User: The target is a DUF7344 domain-containing protein from Natronolimnobius, possibly just one domain of it: MHPETIDRTYKLLSNACRRQLLYLLLESEQWTVDTLARRLTAWEQETPAPAVTESETKQVKATLVHTHLPRLADHGAIEYDADREAVAPGSRFDEVCSFVDRARAVELGGSTSTQASSGELTS

The starting binder is a nanobody: QVQLQESGGGLVQPGGSLRLSCAASGSTSEILSMGWYRQAPGKQRELVAAIISKRIALYADSVKGRFTISRDNAKNTVYLQMNSLKPEDTAVYYCTARELGNFQLYWGQGTQVTVSS

The predicted pose of the binder on its target:
């Protein structure tokens, strides 16, 4: 991989919201901007998604539409259709996810549920 | 238009195994994902497993540890190895695919899987 491509990938991944968005796409390949915004707001507030209000999601949605989705799409990590408000993994999604594997383990694996499963394996 | 042909369905006893396969043809751009949905009578279609972005596997919780999805990207062919089958796995299994630039899934005609003693 060309050094400048690697630099762009790390710059893309230097934002926690963009990393969380990529983690959501590992749960399902089809998303609307509204469902992404709700889930990202829930993550940011440490609140279950059904409890997040529409007012709370508006700022996150604006940042997604104007900043994060265009940058992720320009890189090829996602596909983004602004008219349909649709988001899906792009042609470089697996490549970008390989760069984020360690961060994902730290940020998501910090929960105790994965360690409980690993604890069974070590017992 | 992408055309999907499933094969490998059938009748099997509980605890048995089946292997589904599906080949995609007629694509004009890169096929980024292929997978399997299923629909039991009176129920909505649900995701079973998918390979997205050519190599990342996703599974429904109900099949984790029992089913294994794999894909031959050169042949645009996806496989579902189904082990430890249960009566609740009985359904029509549909192959799916998504092309680059297309947000809608293509669907196969479906293949019946029946798990019965």
């Amino acid at each position: 991989m060309h050094p400048e491509t690697i630099d762009r990938t790390y710059k893309l991944l230097s934002n926690a919201c963009r990393r969380q968005l990529l983690y959501l796409l590992l749960e399902s390949e089809q998303w609307t901007v509204d469902t992404l915004a709700r889930r990202l707001t829930a993550w940011e507030q440490e609140t279950p998604a059904p409890a997040v209000t529409e007012s709370e999601t508006k700022q996150v949605k604006a940042t997604l539409v104007h900043t994060h989705l265009p940058r992720l799409a320009d890189h090829g990590a996602i596909e983004y259709d602004a008219d349909r408000e649709a988001v899906a993994p792009g042609s470089r999604f697996d490549e970008v996810c390989s760069f984020v594997d360690r961060a994902r383990a730290v940020e998501l694996g910090g929960s105790t549920s994965t360690q409980a499963s690993s604890g069974e394996l070590t017992s | 238009q992408v055309q999907l042909q499933e094969s490998g369905g059938g009748l099997v006893q509980p605890g048995g195994s089946l292997r589904l396969s599906c080949a995609a043809s007629g694509s004009t751009s890169e096929i980024l994902s292929m997978g399997w949905y299923r629909q039991a009578p009176g129920k909505q279609r649900e995701l079973v497993a998918a390979i997205i972005s050519k190599r990342i596997a996703l599974y429904a919780d109900s099949v984790k540890g029992r089913f294994t999805i794999s894909r031959d990207n050169a042949k645009n062919t996806v496989y579902l190895q189904m082990n430890s089958l249960k009566p609740e796995d009985t359904a029509v299994y549909y192959c799916t695919a998504r092309e680059l630039g297309n947000f809608q899934l293509y669907w196969g005609q479906g293949t019946q899987v029946t798990v019965s003693s």

Where do they meet?

Reply: The nanobody's CDR2 lies against helical target residues, including Leu26, Phe93 and Asp94. CDR3 covers strands bearing Glu79, Asp81 and Ala86 to Ala88, while CDR1 touches loops at Glu29 and Gly90. Numbering is sequential along each chain, with no antibody scheme. All structures and binding effects here are predicted, and none is measured.

User: What does the first round, p.Leu58Ala in CDR2, do?

Reply: It is predicted to destabilize the complex severely. Leu58 packs against the target's Leu26 and Ser28, whereas the alanine variant has no reliable placement. A lone methyl group probably cannot fill that space. The starting design remains the current lead.

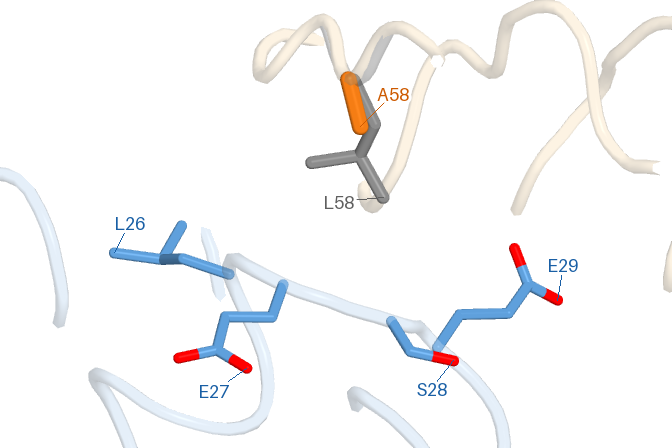
Binder p.Leu58Ala near target Leu26, Ser28 and Glu29, with the old side chain gray, the new one orange and target residues blue. Only one of the repeated predictions is pictured each time, with dashes for its possible hydrogen bonds; only those that persist from model to model count as bonds in the text.

User: What about p.Arg98Asp in CDR3?

Reply: This is computed to be highly unfavorable and is dropped. Arg98 forms a salt bridge with the target's Glu79 and a hydrogen bond to its Pro89 backbone. No dependable arrangement emerges with aspartate, which is shorter and would presumably repel Glu79.

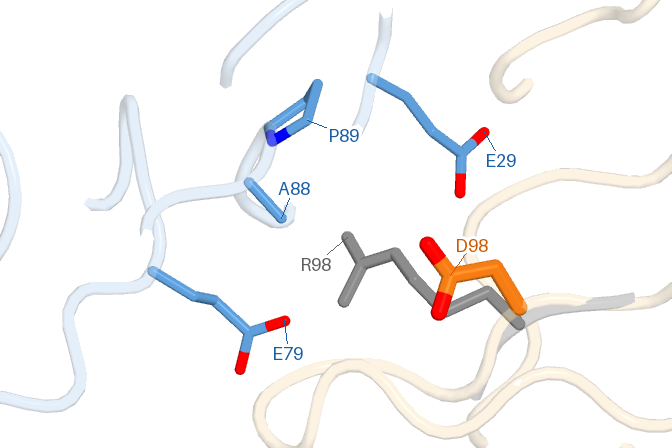
Binder p.Arg98Asp with target Glu79, Ala88 and Pro89.

User: How does p.Ser53His in CDR2 fare?

Reply: It is expected to be neutral, so serine stays. Ser53 hydrogen-bonds to the target backbone at Gly90 and Asp94 and packs against Phe93 and Asp94. Histidine gives up those bonds and rests on target Ser91 and Asp94. Binder Leu32 loses Ser91, but Leu100 gains it and Leu58 reaches target Glu27, which may even things out.

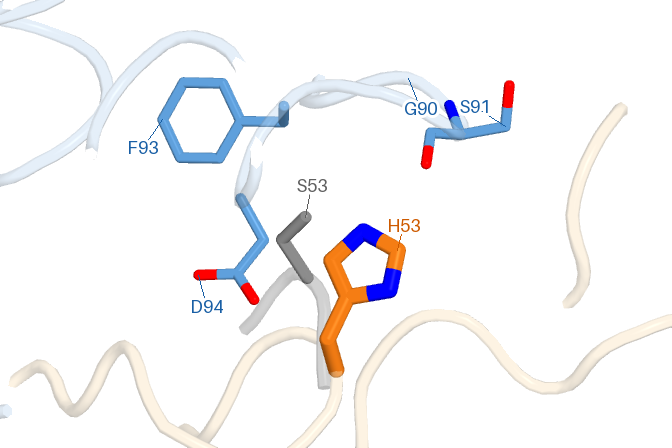
Binder p.Ser53His with target Gly90, Ser91, Phe93 and Asp94.

User: And p.Leu32Ile in CDR1?

Reply: The mutation is predicted to stabilize the complex and becomes part of the current lead. Leucine touches the target's Gly90 and Ser91, and isoleucine only Gly90, so the contacts do not explain the gain. Branching closer to the backbone might steady the binder's loop.

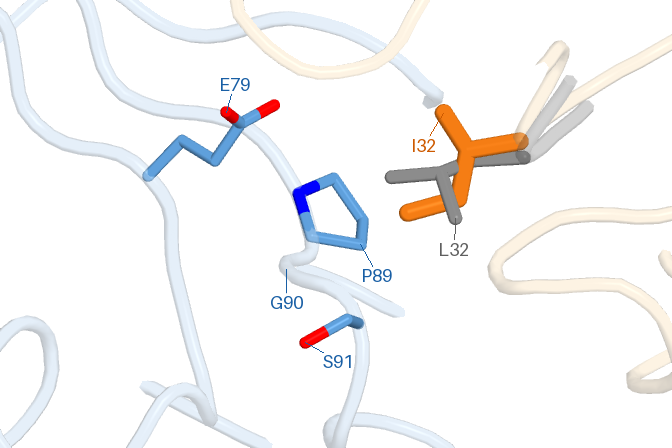
Binder p.Leu32Ile with target Pro89, Gly90 and Ser91.

User: With Ile32 in place, what does p.Ser53Asn do?

Reply: Its computed effect is negligible, and it is not kept. Asparagine, another hydrogen-bond donor, preserves the bonds to the target backbone at Gly90 and Asp94. It loses serine's additional bond to Asp94 and its Phe93 contact, while binder Tyr37 lets go of target Glu29. Position 53 seems to tolerate some variety in polar side chains.

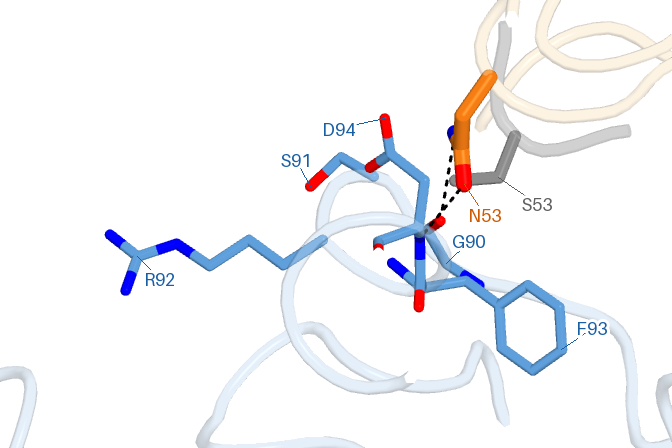
Binder p.Ser53Asn with target Gly90, Phe93 and Asp94.

User: What comes of p.Leu58Ile?

Reply: It is expected to help, and the current lead now carries Ile32 and Ile58. Both side chains pack against the target's Leu26 and Ser28, so no new partner accounts for the difference. Isoleucine retains the hydrophobic bulk that alanine lacks, and its shape may fit better than leucine's.

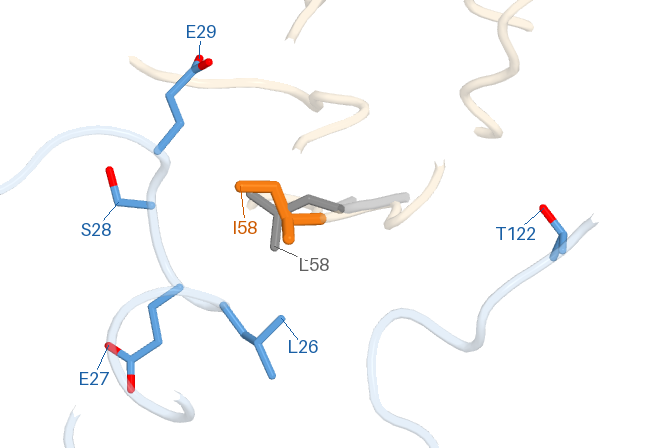
Binder p.Leu58Ile with target Leu26, Glu27, Ser28 and Glu29.

User: What is the result of p.Leu100Arg in CDR3?

Reply: A large destabilization is predicted, so leucine stays. Leu100 lies against the target's Glu79 and Ser91. Although arginine could in principle pair with that glutamate, the variant cannot be positioned with confidence. A long, charged side chain may be hard to accommodate so near the binder's own Arg98.

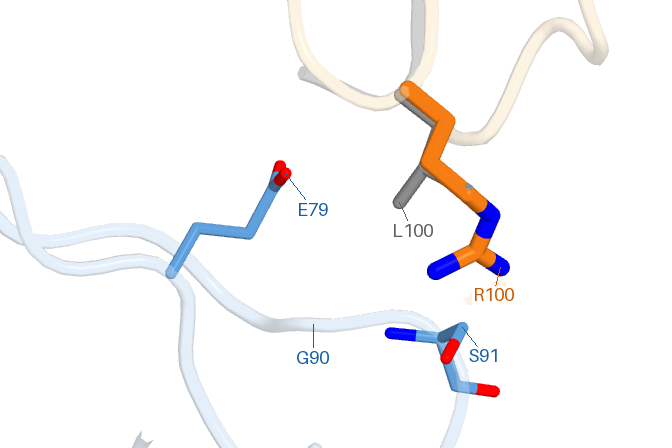
Binder p.Leu100Arg with target Glu79, Gly90 and Ser91.

User: And p.Leu105Lys, farther along CDR3?

Reply: That is computed to be unfavorable and is set aside. Leucine packs against the target's Gln30, while lysine forms a salt bridge with Glu29 instead. Binder Ile56 also loses contact with target Cys97. Water weakens exposed salt bridges, so this one may not repay the lost packing.

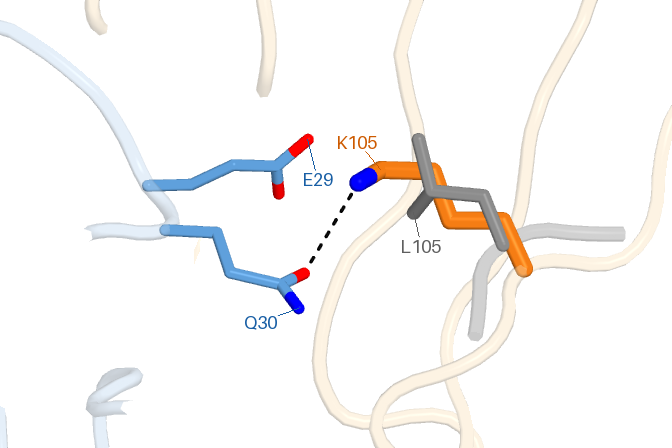
Binder p.Leu105Lys with target Glu29 and Gln30.

User: What happens with p.Arg98His?

Reply: It is expected to hurt badly, and Arg98 is retained. The nanobody adopts a different binding mode, in which histidine touches the target's Val100 and hydrogen-bonds to its Asp101. Arginine's links to Glu79 and Pro89 are gone. Like aspartate, the shorter and mostly neutral histidine apparently cannot supply the reach and positive charge needed here.

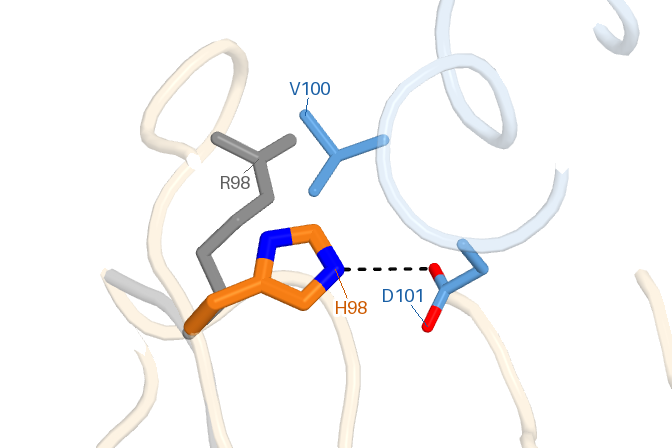
Binder p.Arg98His with target Val100 and Asp101.

User: How about p.Gln104Asp in CDR3?

Reply: Predicted stability is essentially unchanged, so the current lead keeps glutamine. Gln104 only grazes the target's Gln30, whereas aspartate makes a salt bridge with its Arg84. The cost of stripping water from both charges may cancel their attraction.

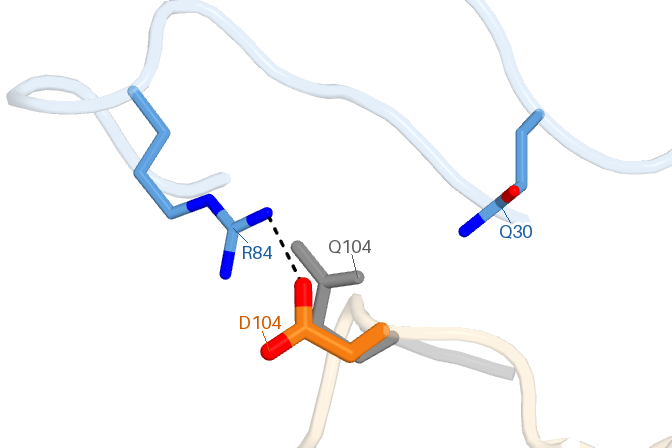
Binder p.Gln104Asp with target Gln30 and Arg84.

User: What does p.Phe103Tyr, next door, do?

Reply: The complex is predicted to be greatly destabilized, and the mutation is discarded. Phe103 packs across the target's Glu79 to Asp81 and Ala86 to Ala88, while its backbone hydrogen-bonds to Gln30. Tyrosine yields no trustworthy placement. Its extra hydroxyl may be crowded, or buried without a partner.

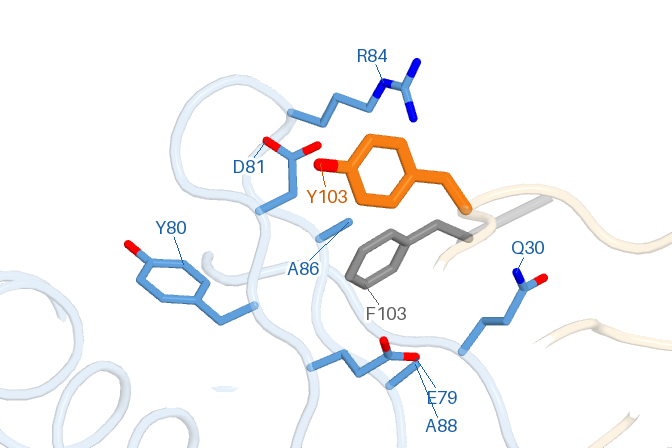
Binder p.Phe103Tyr with target Gln30, Glu79, Tyr80, Asp81, Ala86 and Ala88.

User: And p.Phe103Ile?

Reply: This is computed to be favorable, so Ile103 joins Ile32 and Ile58 in the current lead. Isoleucine keeps the backbone bond to target Gln30 and all of phenylalanine's packing partners except Tyr80. Elsewhere, binder Ile32 reaches target Ser91, Ile52 reaches Pro89, and Ala57 makes a backbone hydrogen bond with Glu120, although Leu100 loses Glu79. A compact hydrophobic side chain may let the whole nanobody settle more snugly.

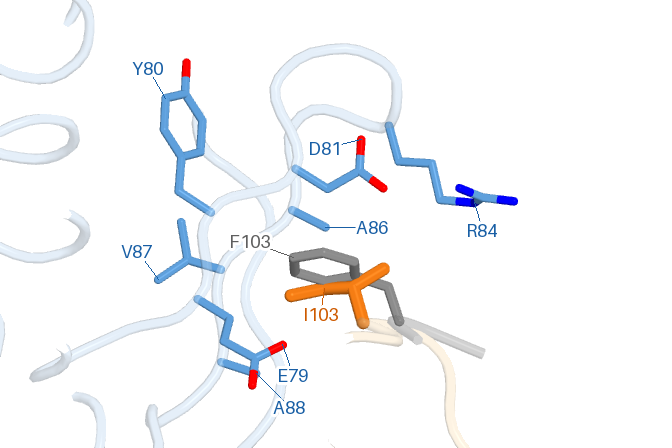
Binder p.Phe103Ile with target Glu79, Asp81, Ala86, Val87 and Ala88.

User: How does p.Leu105Lys behave alongside Ile103?

Reply: Here it is expected to hurt substantially and is again left out. Lysine gives up leucine's packing on target Gln30 and merely brushes Glu29 and Gln30, without a salt bridge. The hydrogen bonds from binder Ser33 to target Glu29 and from binder Ala57 to target Glu120 also disappear. Nothing seems to offset the losses this time.

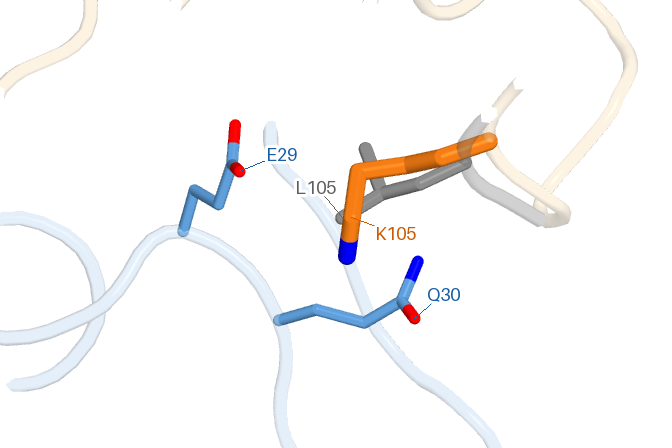
Binder p.Leu105Lys with target Glu29 and Gln30.

User: And p.Gln104Asp on this same design?

Reply: It is computed to be strongly unfavorable, so glutamine stays. In the current lead, Gln104 packs against and hydrogen-bonds to the target's Arg84. Aspartate finds no lasting partner, and the nanobody shifts, separating binder Ile32, Ile52 and Ser53 from target Ser91, Glu29 and the Gly90 backbone, respectively. A previously neutral mutation may turn costly because glutamine now has an interaction to lose.

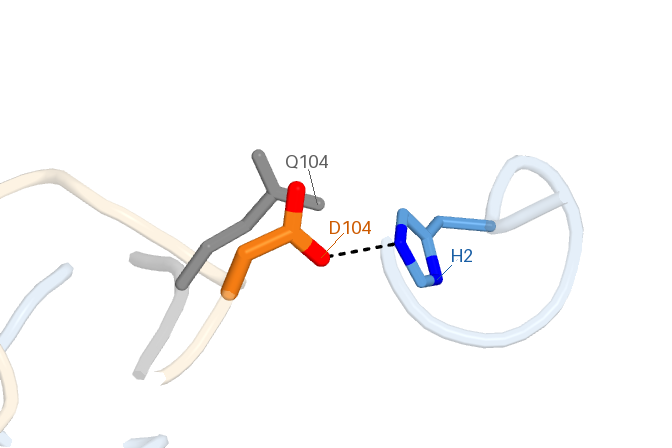
Binder p.Gln104Asp with target His2.

User: What about p.Leu100Arg with Ile103 present?

Reply: Once more it is predicted to destabilize the complex severely, and it is not adopted. Leu100 now packs only against target Ser91, and the arginine variant's position is again uncertain. The repeated result suggests that arginine suits this spot poorly whichever residue occupies position 103.

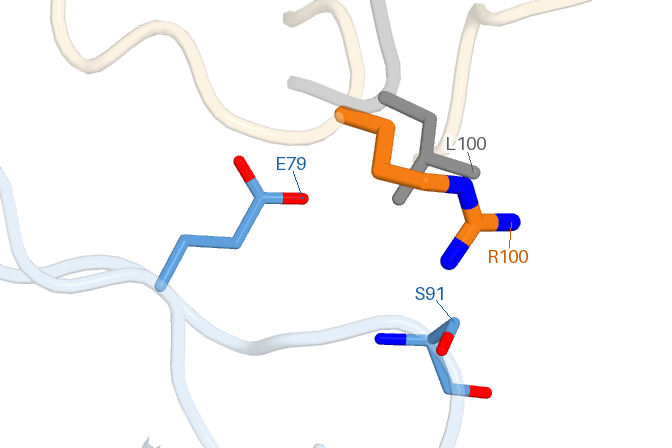
Binder p.Leu100Arg with target Glu79 and Ser91.

User: What does p.Asn102Ser in CDR3 do?

Reply: The computed effect is very unfavorable, so asparagine remains. Asn102 hardly meets the target, just skimming Glu79, yet serine leaves no convincing complex. Interface contacts do not explain this. Asparagine might support the shape of CDR3 instead.

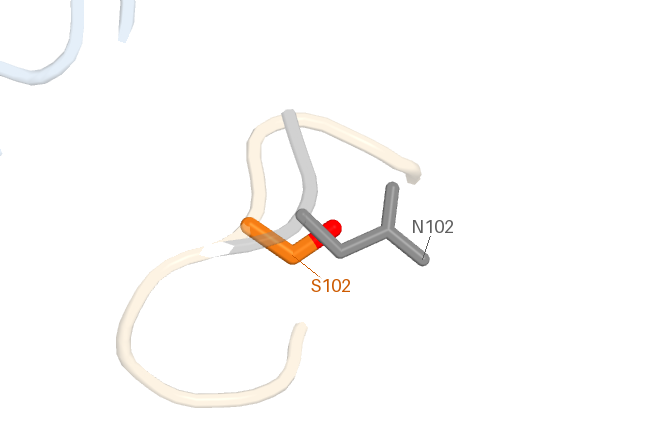
Binder p.Asn102Ser, with no target residue close enough to be drawn.

User: How does p.Leu105Val turn out?

Reply: It is expected to hurt a great deal and is dropped. Leucine rests on target Gln30, while the valine variant has no well-defined placement. Valine is hydrophobic but shorter. Taken with lysine, this suggests that the position needs both leucine's reach and its nonpolar tip.

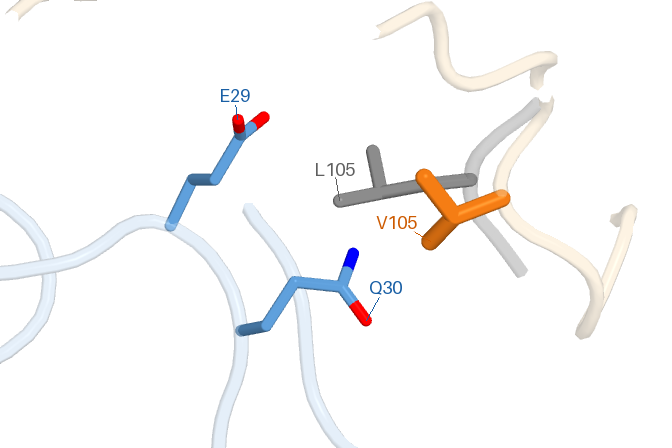
Binder p.Leu105Val with target Glu29 and Gln30.

User: And p.Ala57Ile in CDR2?

Reply: This is predicted to destabilize the complex greatly, so alanine is kept. Ala57 shares a backbone-to-backbone hydrogen bond with target Glu120, whereas isoleucine holds no persistent contact. The nanobody moves, with binder Ile32 losing target Gly90 and Ser91, and binder Ser53 losing its bond to Gly90. The added bulk may obstruct the close approach that backbone pairing requires.

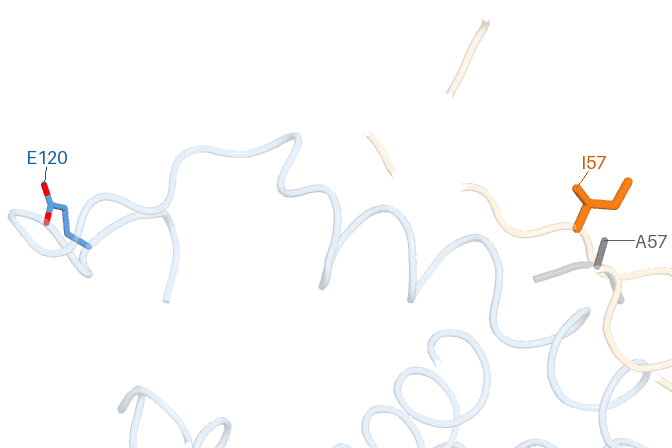
Binder p.Ala57Ile with target Glu120.

User: Which design is best overall?

Reply: The best carries p.Leu32Ile/p.Leu58Ile/p.Phe103Ile. It is computed to be far more favorable than the start, and its interface is confidently predicted.

Its sequence is: QVQLQESGGGLVQPGGSLRLSCAASGSTSEIISMGWYRQAPGKQRELVAAIISKRIAIYADSVKGRFTISRDNAKNTVYLQMNSLKPEDTAVYYCTARELGNIQLYWGQGTQVTVSS

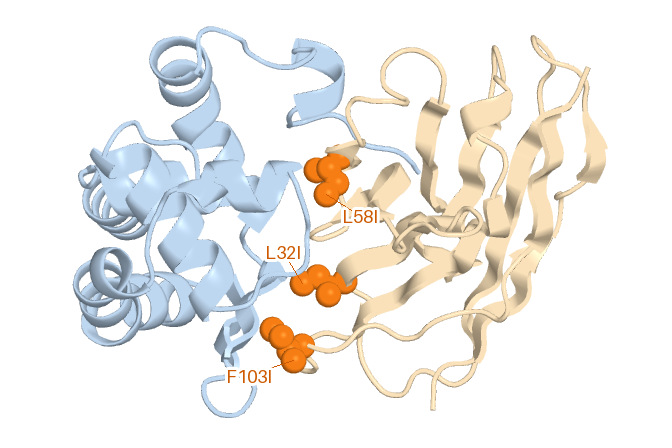
The whole final complex, with the target pale blue, the binder pale orange and the side chains that differ from the start as orange spheres.

User: What does this target want from a binder?

Reply: The predictions favor well-fitted hydrophobic side chains supported by specific polar links. Isoleucine is preferred at binder position 32 against the target's Gly90 and Ser91, at 58 against Leu26 and Ser28, and at 103 across the strands. Binder Ile52 and Ile56 cover target Phe93, and Arg55 pairs with Asp94, though these positions are untested.

Binder position 98 favors a long, positive arginine reaching target Glu79 and the Pro89 backbone. Leucines suit 100 and 105, against target Ser91 and Gln30, and glutamine suits 104, beside target Arg84. Position 57 does better small and 102 as asparagine, while 53 accepts serine, asparagine or histidine.

The predictions argue against shortening the side chains at 58, 98 or 105, adding a hydroxyl at 103, or adding bulk at 57. They also discourage new charges at 100, 104 and 105, even where an opposite charge on the target lies nearby.